Mutating a minibinder against Fas apoptotic inhibitory molecule 1

A phenylalanine juts from a β-strand of the target, Fas apoptotic inhibitory molecule 1, offering a greasy ring on a surface dotted with charged side chains. A helical minibinder of 94 residues was modelled against this site. All structures and binding effects described here came from computation rather than experiment.

Target sequence: MLGGDVVAVWEVALSDGVYRIEFAHGTTTGKRIVYVNGKEVVKKDWMFKLVGKETFMIGGSNIKATINIEAVSGFSYEYSLDIDGKSLQKFVDDRAKTTKTWVFQADGTDYRVVLEKDTVDVWCNGQKMETRGEFVDDGTETHFTVGDHECCIKAVSSGKKKSGIVHSLLLDGEKIPVSTL

Starting binder sequence: MTRLEELREAKEAFSRAWKLIMRLWFEEPDPAGKEELRDAYDVAKGGYRAAMIEIYRVLAEQGDPEAKRALEAEKADARRFGYDEEGRVIRRPR

Structure prediction before any mutation:
């Protein structure tokens, strides 16, 4: 409704989905509205303090998000977002080390597949998938289905001394490039 | 807690176990240790299969026709991968 009052927009990628956060701020009234994926999660029509913090939850695991409101000059403000107690950039960087994401389209449907490396949990479009593990000579295969498609995440040791594990997603036997989102 | 709820919790516990064992297998430098982790994985996966079969058996007894088909599919899959219906390893799964 008040899209014209939106002063900040962020996107936060979690394993269960991507969350678009929109913040509306009344520069004289202190009004605050927070939308998460279009749903209003905070509404304050008037605030005595025009600066400060607004805290809310995102995702199925109730991850804490905090919008920081700081004055620059007069009624001019800067807005930043903290996720899980970290700046947004720090949170993104940390997740890039522990997850792999693949984004693709099949049969006209968009899919986002996320592997959480520590737990070997696989998510697809917000659902935690039932998977079957198999050992192979130099690694593992994690099998699951997406729609009518057979998917396999192959984990293969890339070298010696924990030089890394290479994860590849196959959709009906065809390799899908890794996504950064 | 109902029997189905308990079985679902058991299924999830076995799932967490075999997933973690898969990850630990990568980190194990000793071939004998890798073999022991593979053996532990097979046991945990067997428990997962047994829990799944029992869940579908209970649902099928309650009249769910989809559960009846799922039960037979799960039994067949267990046999294909070297497990009996109780989750015991009959031959090493591939």

The binder's first helix reached from the target's loop at D118 across the neighbouring strands. Its second helix helped enclose the phenylalanine, F135, and its third passed near target R132. Each round made one mutation in the template, meaning the best design so far, and only a superior variant replaced it.

Round 1 tried R23E in the first helix, and predicted affinity decreased. The arginine had rested against target D118 and hydrogen-bonded to its backbone. The glutamate variant could not be placed reliably, so its contacts were unknown, but repulsion between two acidic side chains was a plausible cause.

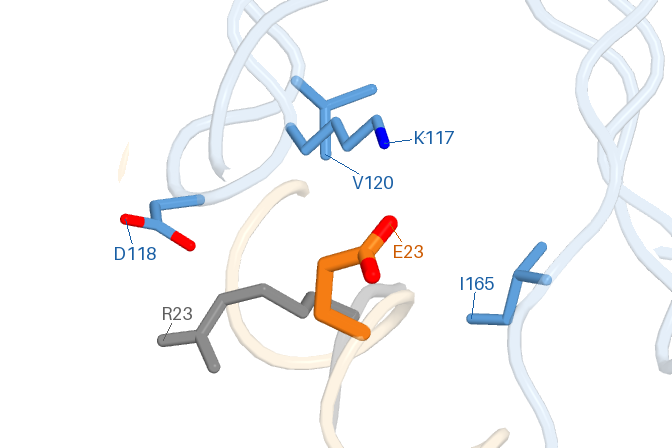
R23E, with the old side chain in gray, the new one in orange, and target K117, D118, V120 and I165 in blue. Only one of the repeated predictions is pictured each time, with dashes for its possible hydrogen bonds; the text goes by what most predictions agree on, which may be fewer bonds.

In round 2, W25F made the modelled interface deteriorate. The tryptophan, also in the first helix, had covered target F135 and G139, and no dependable arrangement emerged with phenylalanine. The smaller ring may have been unable to span both residues.

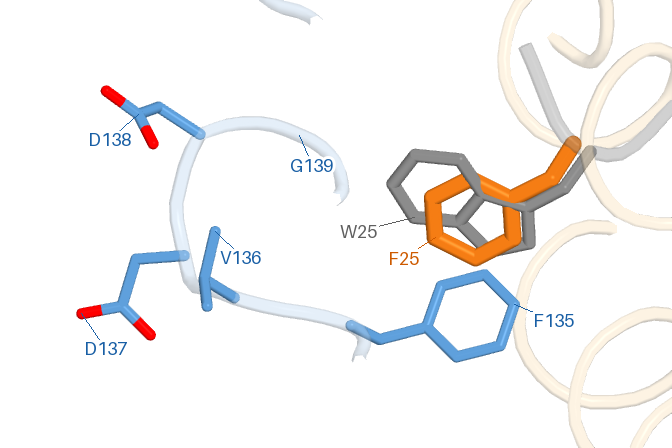
W25F beside the target stretch from F135 to G139.

Round 3 introduced F26E, which left predicted affinity about the same. This first-helix ring had touched target G139, T140, A155, V156 and I165. Glutamate kept only T140 and I165 but added a hydrogen bond to T140, which perhaps offset the lost packing.

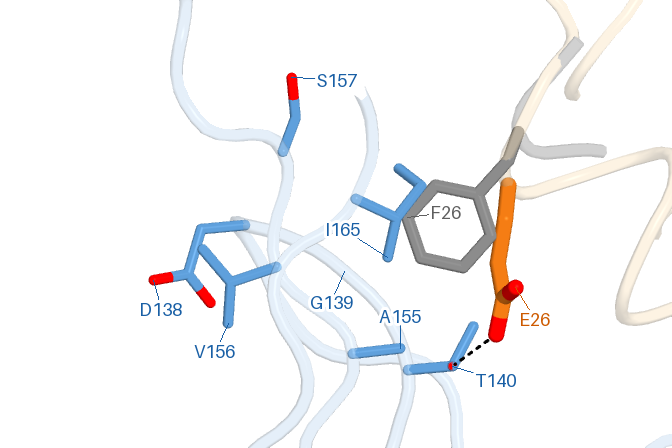
F26E with target G139, T140, A155, V156 and I165.

F26Y, in round 4, was inferior by the score, and the binder found no convincing position on the target. Tyrosine adds only a hydroxyl, but a rigid ring may have had no room for it near target T140 and I165, whereas flexible glutamate could turn its polar end toward a partner.

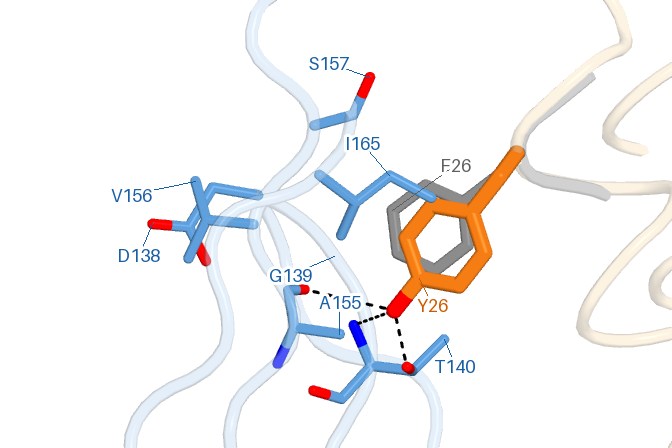
F26Y among target T140, A155, S157 and I165.

Round 5 moved to the third helix with R80K, and the modelled interface was essentially unchanged. The arginine had sat near the like charge of target R132. Lysine, also positive, made no lasting contact with the target.

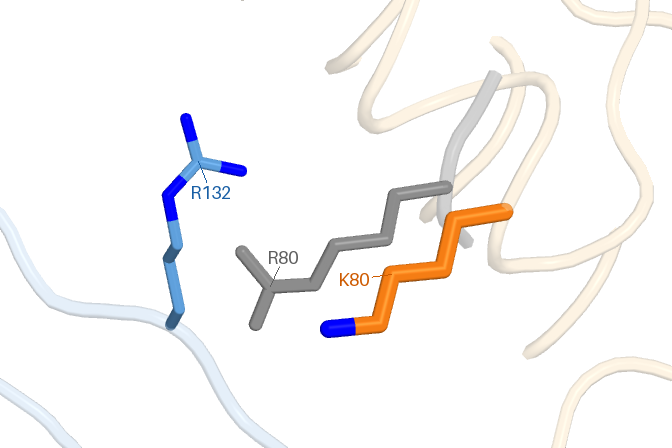
R80K near target R132.

With W18R in round 6, predicted affinity held steady. The first-helix tryptophan had lain against target T131 and R132, while arginine only grazed these and G133. Binder M22 also lost its contact with target G133. The contacts did not explain why this thinner packing was tolerated.

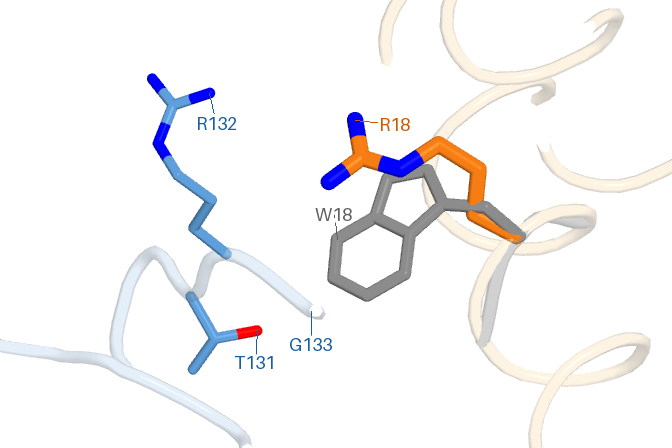
W18R alongside target T131, R132 and G133.

Round 7 tested R80M, which was level with the template by the score. Methionine removed the positive charge near target R132 but found no stable partner. Together with the lysine result, this suggested that repulsion at binder position 80 cost little.

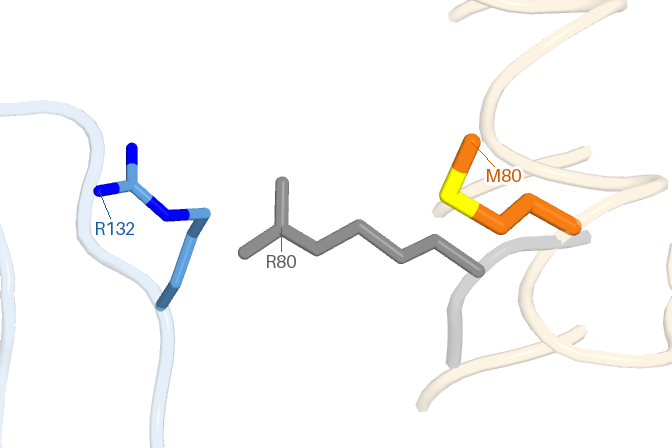
R80M and target R132.

In round 8, Y41H in the second helix improved the modelled interface and entered the template. Tyrosine had leaned on target F135 and hydrogen-bonded to the backbone of G133. Histidine kept the ring contact without that bond. A shorter aromatic side chain may simply have fitted better, a reminder that a hydrogen bond is not always a net benefit.

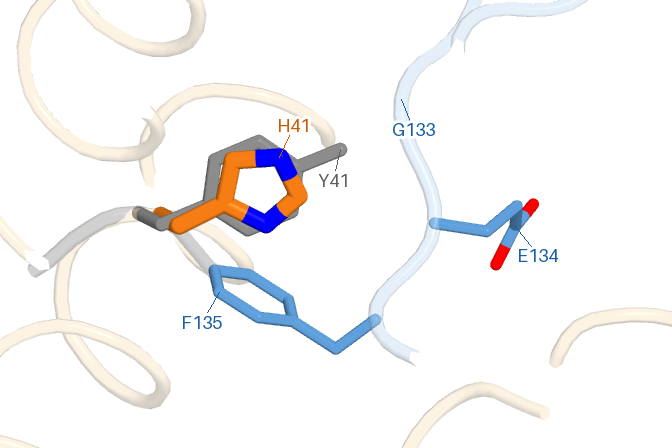
Y41H with target G133, E134 and F135.

Round 9 made K19M, and predicted affinity decreased sharply. From the first helix, lysine had laid its hydrocarbon stem against target V120 and formed a salt bridge with D121. Methionine offers a similar stem without the charge, and the variant had no reliable binding geometry, which pointed to the salt bridge as an anchor.

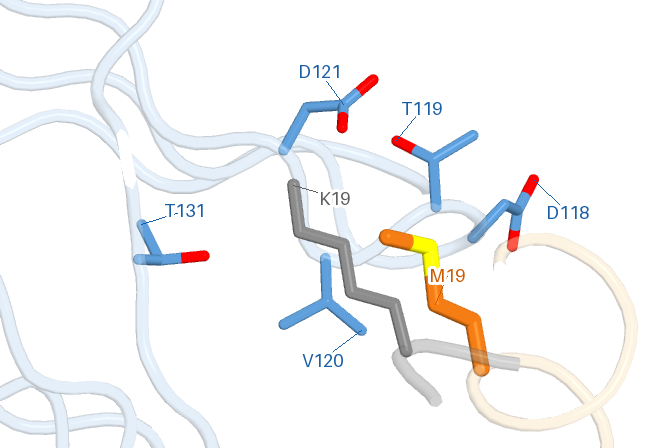
K19M near target V120, D121 and T131.

The modelled interface deteriorated with R38F in round 10. At this second-helix position, arginine and phenylalanine both touched target F135, but elsewhere binder F26 lost a contact with target S157. The stiffer ring may have shifted the binder without gaining a new partner.

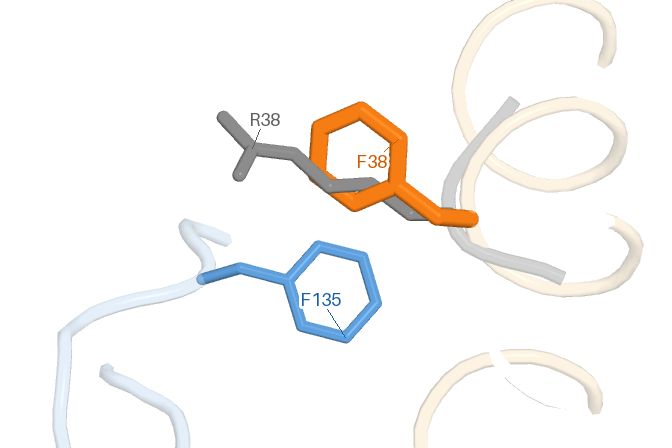
R38F next to target F135.

Round 11 tried R23K, with no appreciable change in predicted affinity. Lysine stayed against target D118 but gave up the hydrogen bond to its backbone, suggesting that this bond contributed little.

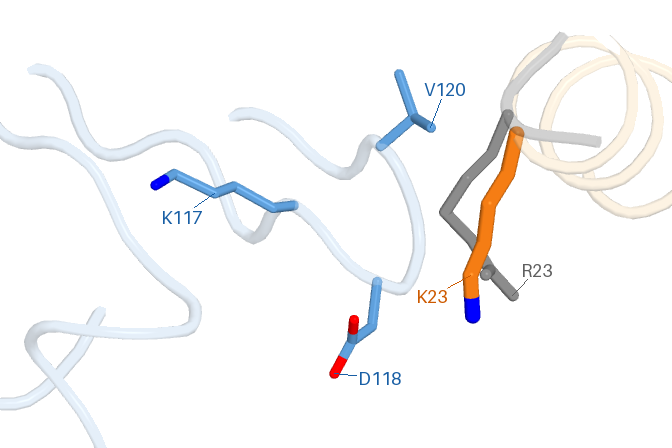
R23K with target K117, D118 and V120.

R23L, in round 12, was superior by the score and was carried forward. Leucine also lacked the backbone bond, yet it nestled against target V120 as well as D118. Since lysine had been neutral and glutamate harmful, this position seemed to reward nonpolar contact with the valine and to disfavor negative charge.

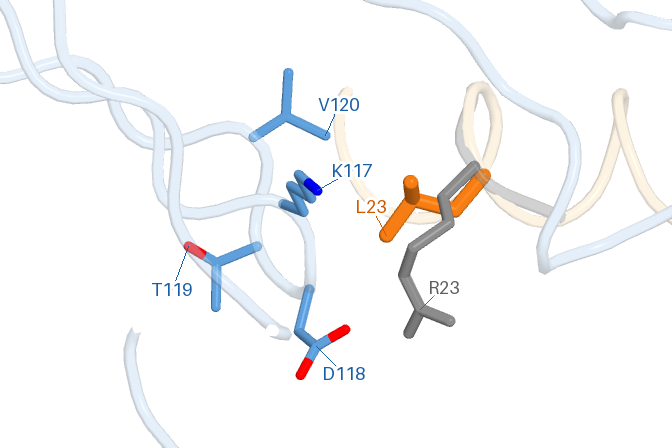
R23L beside the target segment from K117 to V120.

Round 13 placed R49F in the second helix, and predicted affinity increased, making this variant the template. Arginine had faced the like charge of target R132, whereas phenylalanine lay against that side chain, as aromatic rings often do with arginine. Binder F81 also gained contacts with target R132 and E134, although binder K45 lost its salt bridge to E134. Exchanging repulsion for packing probably outweighed that loss.

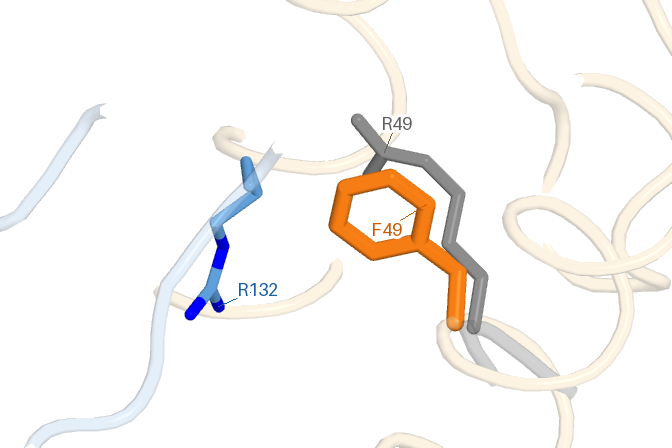
R49F beside target R132.

In round 14, H41F left the modelled interface about as good as before. Phenylalanine touched target G133 in addition to F135, but binder M22 slipped off F135 and binder W25 off target T140. These changes may have cancelled. Both rings tolerated here were shorter than the original tyrosine.

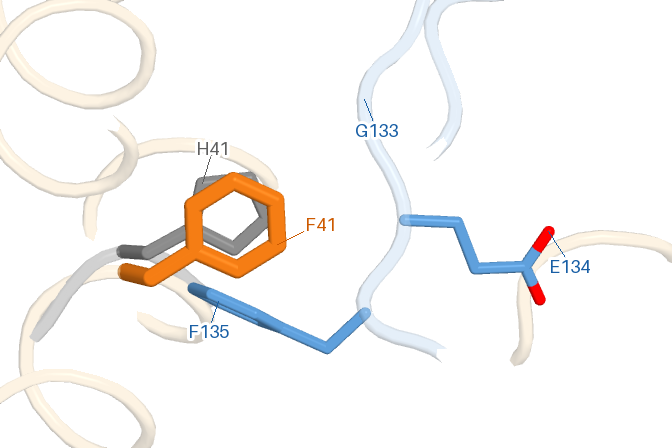
H41F alongside target G133, E134 and F135.

K19H, in round 15, was far inferior by the score. Histidine preserved the contact with target V120 and hydrogen-bonded to T131, but the salt bridge to D121 was gone, and binder W25 lost touch with target T140. Both replacements for this lysine had now removed its charge at a heavy cost, strengthening the inference that the ion pair mattered.

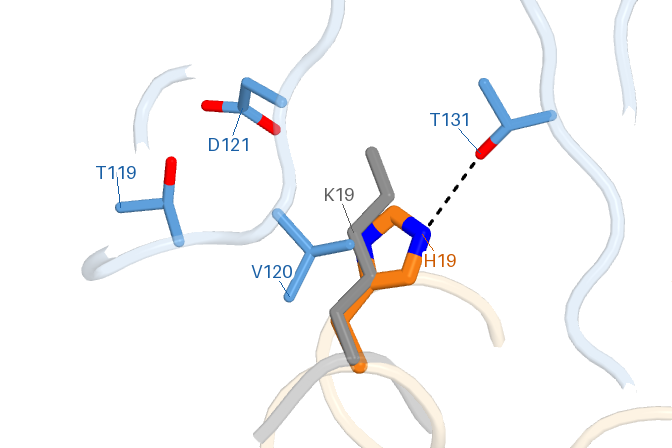
K19H with target T119, V120, D121 and T131.

Round 16 brought D77E to the third helix, and predicted affinity barely moved. Aspartate had formed a salt bridge with target R132, which the longer glutamate merely brushed. Unlike the bridge made by binder K19, this one appeared dispensable.

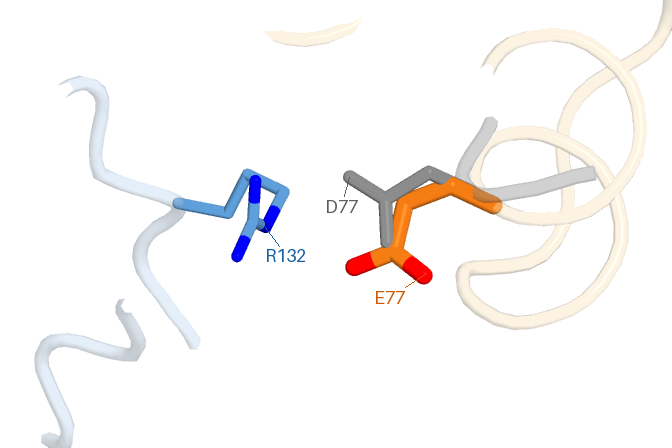
D77E near target R132.

With K45M in round 17, the modelled interface improved, and the mutation was kept. The second-helix lysine had hydrogen-bonded to the backbone of target G133, while methionine lay along both R132 and G133. Binder H41 gained contact with G133 too, though binder W25 lost target T140. Either the added packing or the removal of a positive charge near R132 could have been responsible.

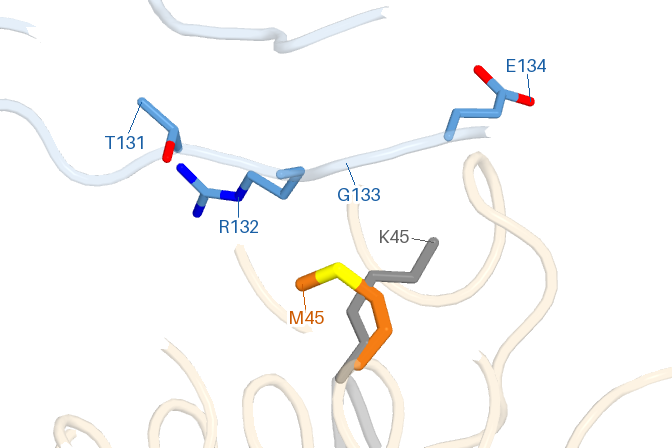
K45M beside the target stretch from T131 to E134.

Round 18 tested M45E, which was comparable by the score, so methionine stayed. Glutamate touched target G133 and hydrogen-bonded to its backbone, while binder W25 regained target T140 and binder H41 lost G133. Because a neutral and an acidic side chain served about equally, shedding lysine's positive charge was the likelier reason for the preceding gain.

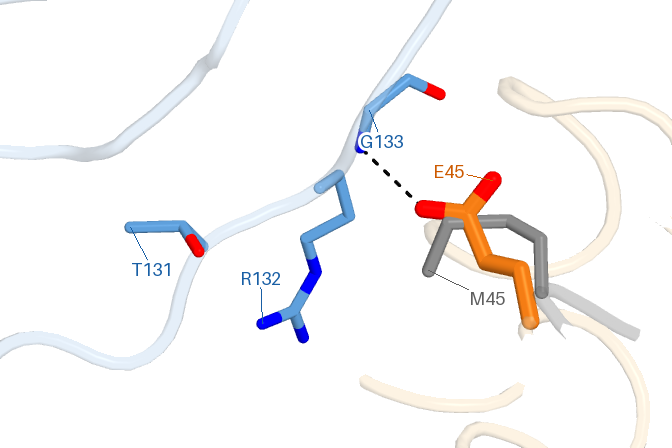
M45E with target T131, R132 and G133.

The best design overall was the template from round 17, carrying R23L/Y41H/K45M/R49F. It was far superior to the start by the score, and its interface was predicted with confidence.

Final binder sequence: MTRLEELREAKEAFSRAWKLIMLLWFEEPDPAGKEELRDAHDVAMGGYFAAMIEIYRVLAEQGDPEAKRALEAEKADARRFGYDEEGRVIRRPR

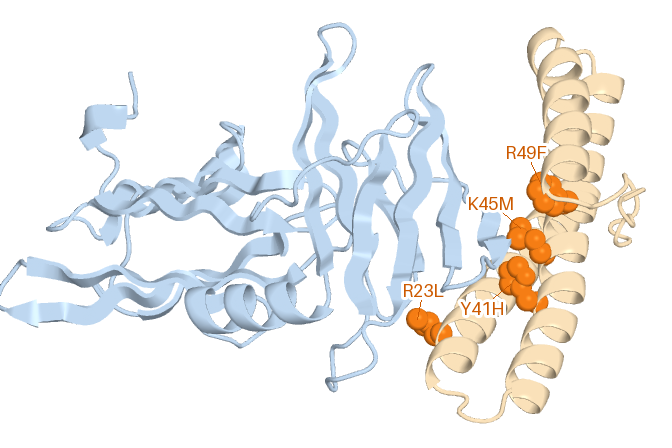
The final complex, with the target in pale blue, the binder in pale orange, and side chains that differ from the start as orange spheres.

For this target, the predictions most clearly favored a lysine at binder position 19, paired with target D121, and near it a leucine at position 23 to cover target V120. Around target F135, they favored tryptophan at binder position 25, arginine over phenylalanine at 38, and a compact ring, histidine or phenylalanine, at 41. Target R132 was best met by phenylalanine at binder position 49 and methionine or glutamate at 45, with binder F81, E74 and D77 completing its aromatic and acidic surroundings in the final model. Binder positions 18, 77 and 80 tolerated the substitutions tried.

The predictions argued against an acid at binder position 23, a smaller ring at 25, tyrosine at 26 and positive charge at 45 or 49, and most strongly against giving up the lysine at 19.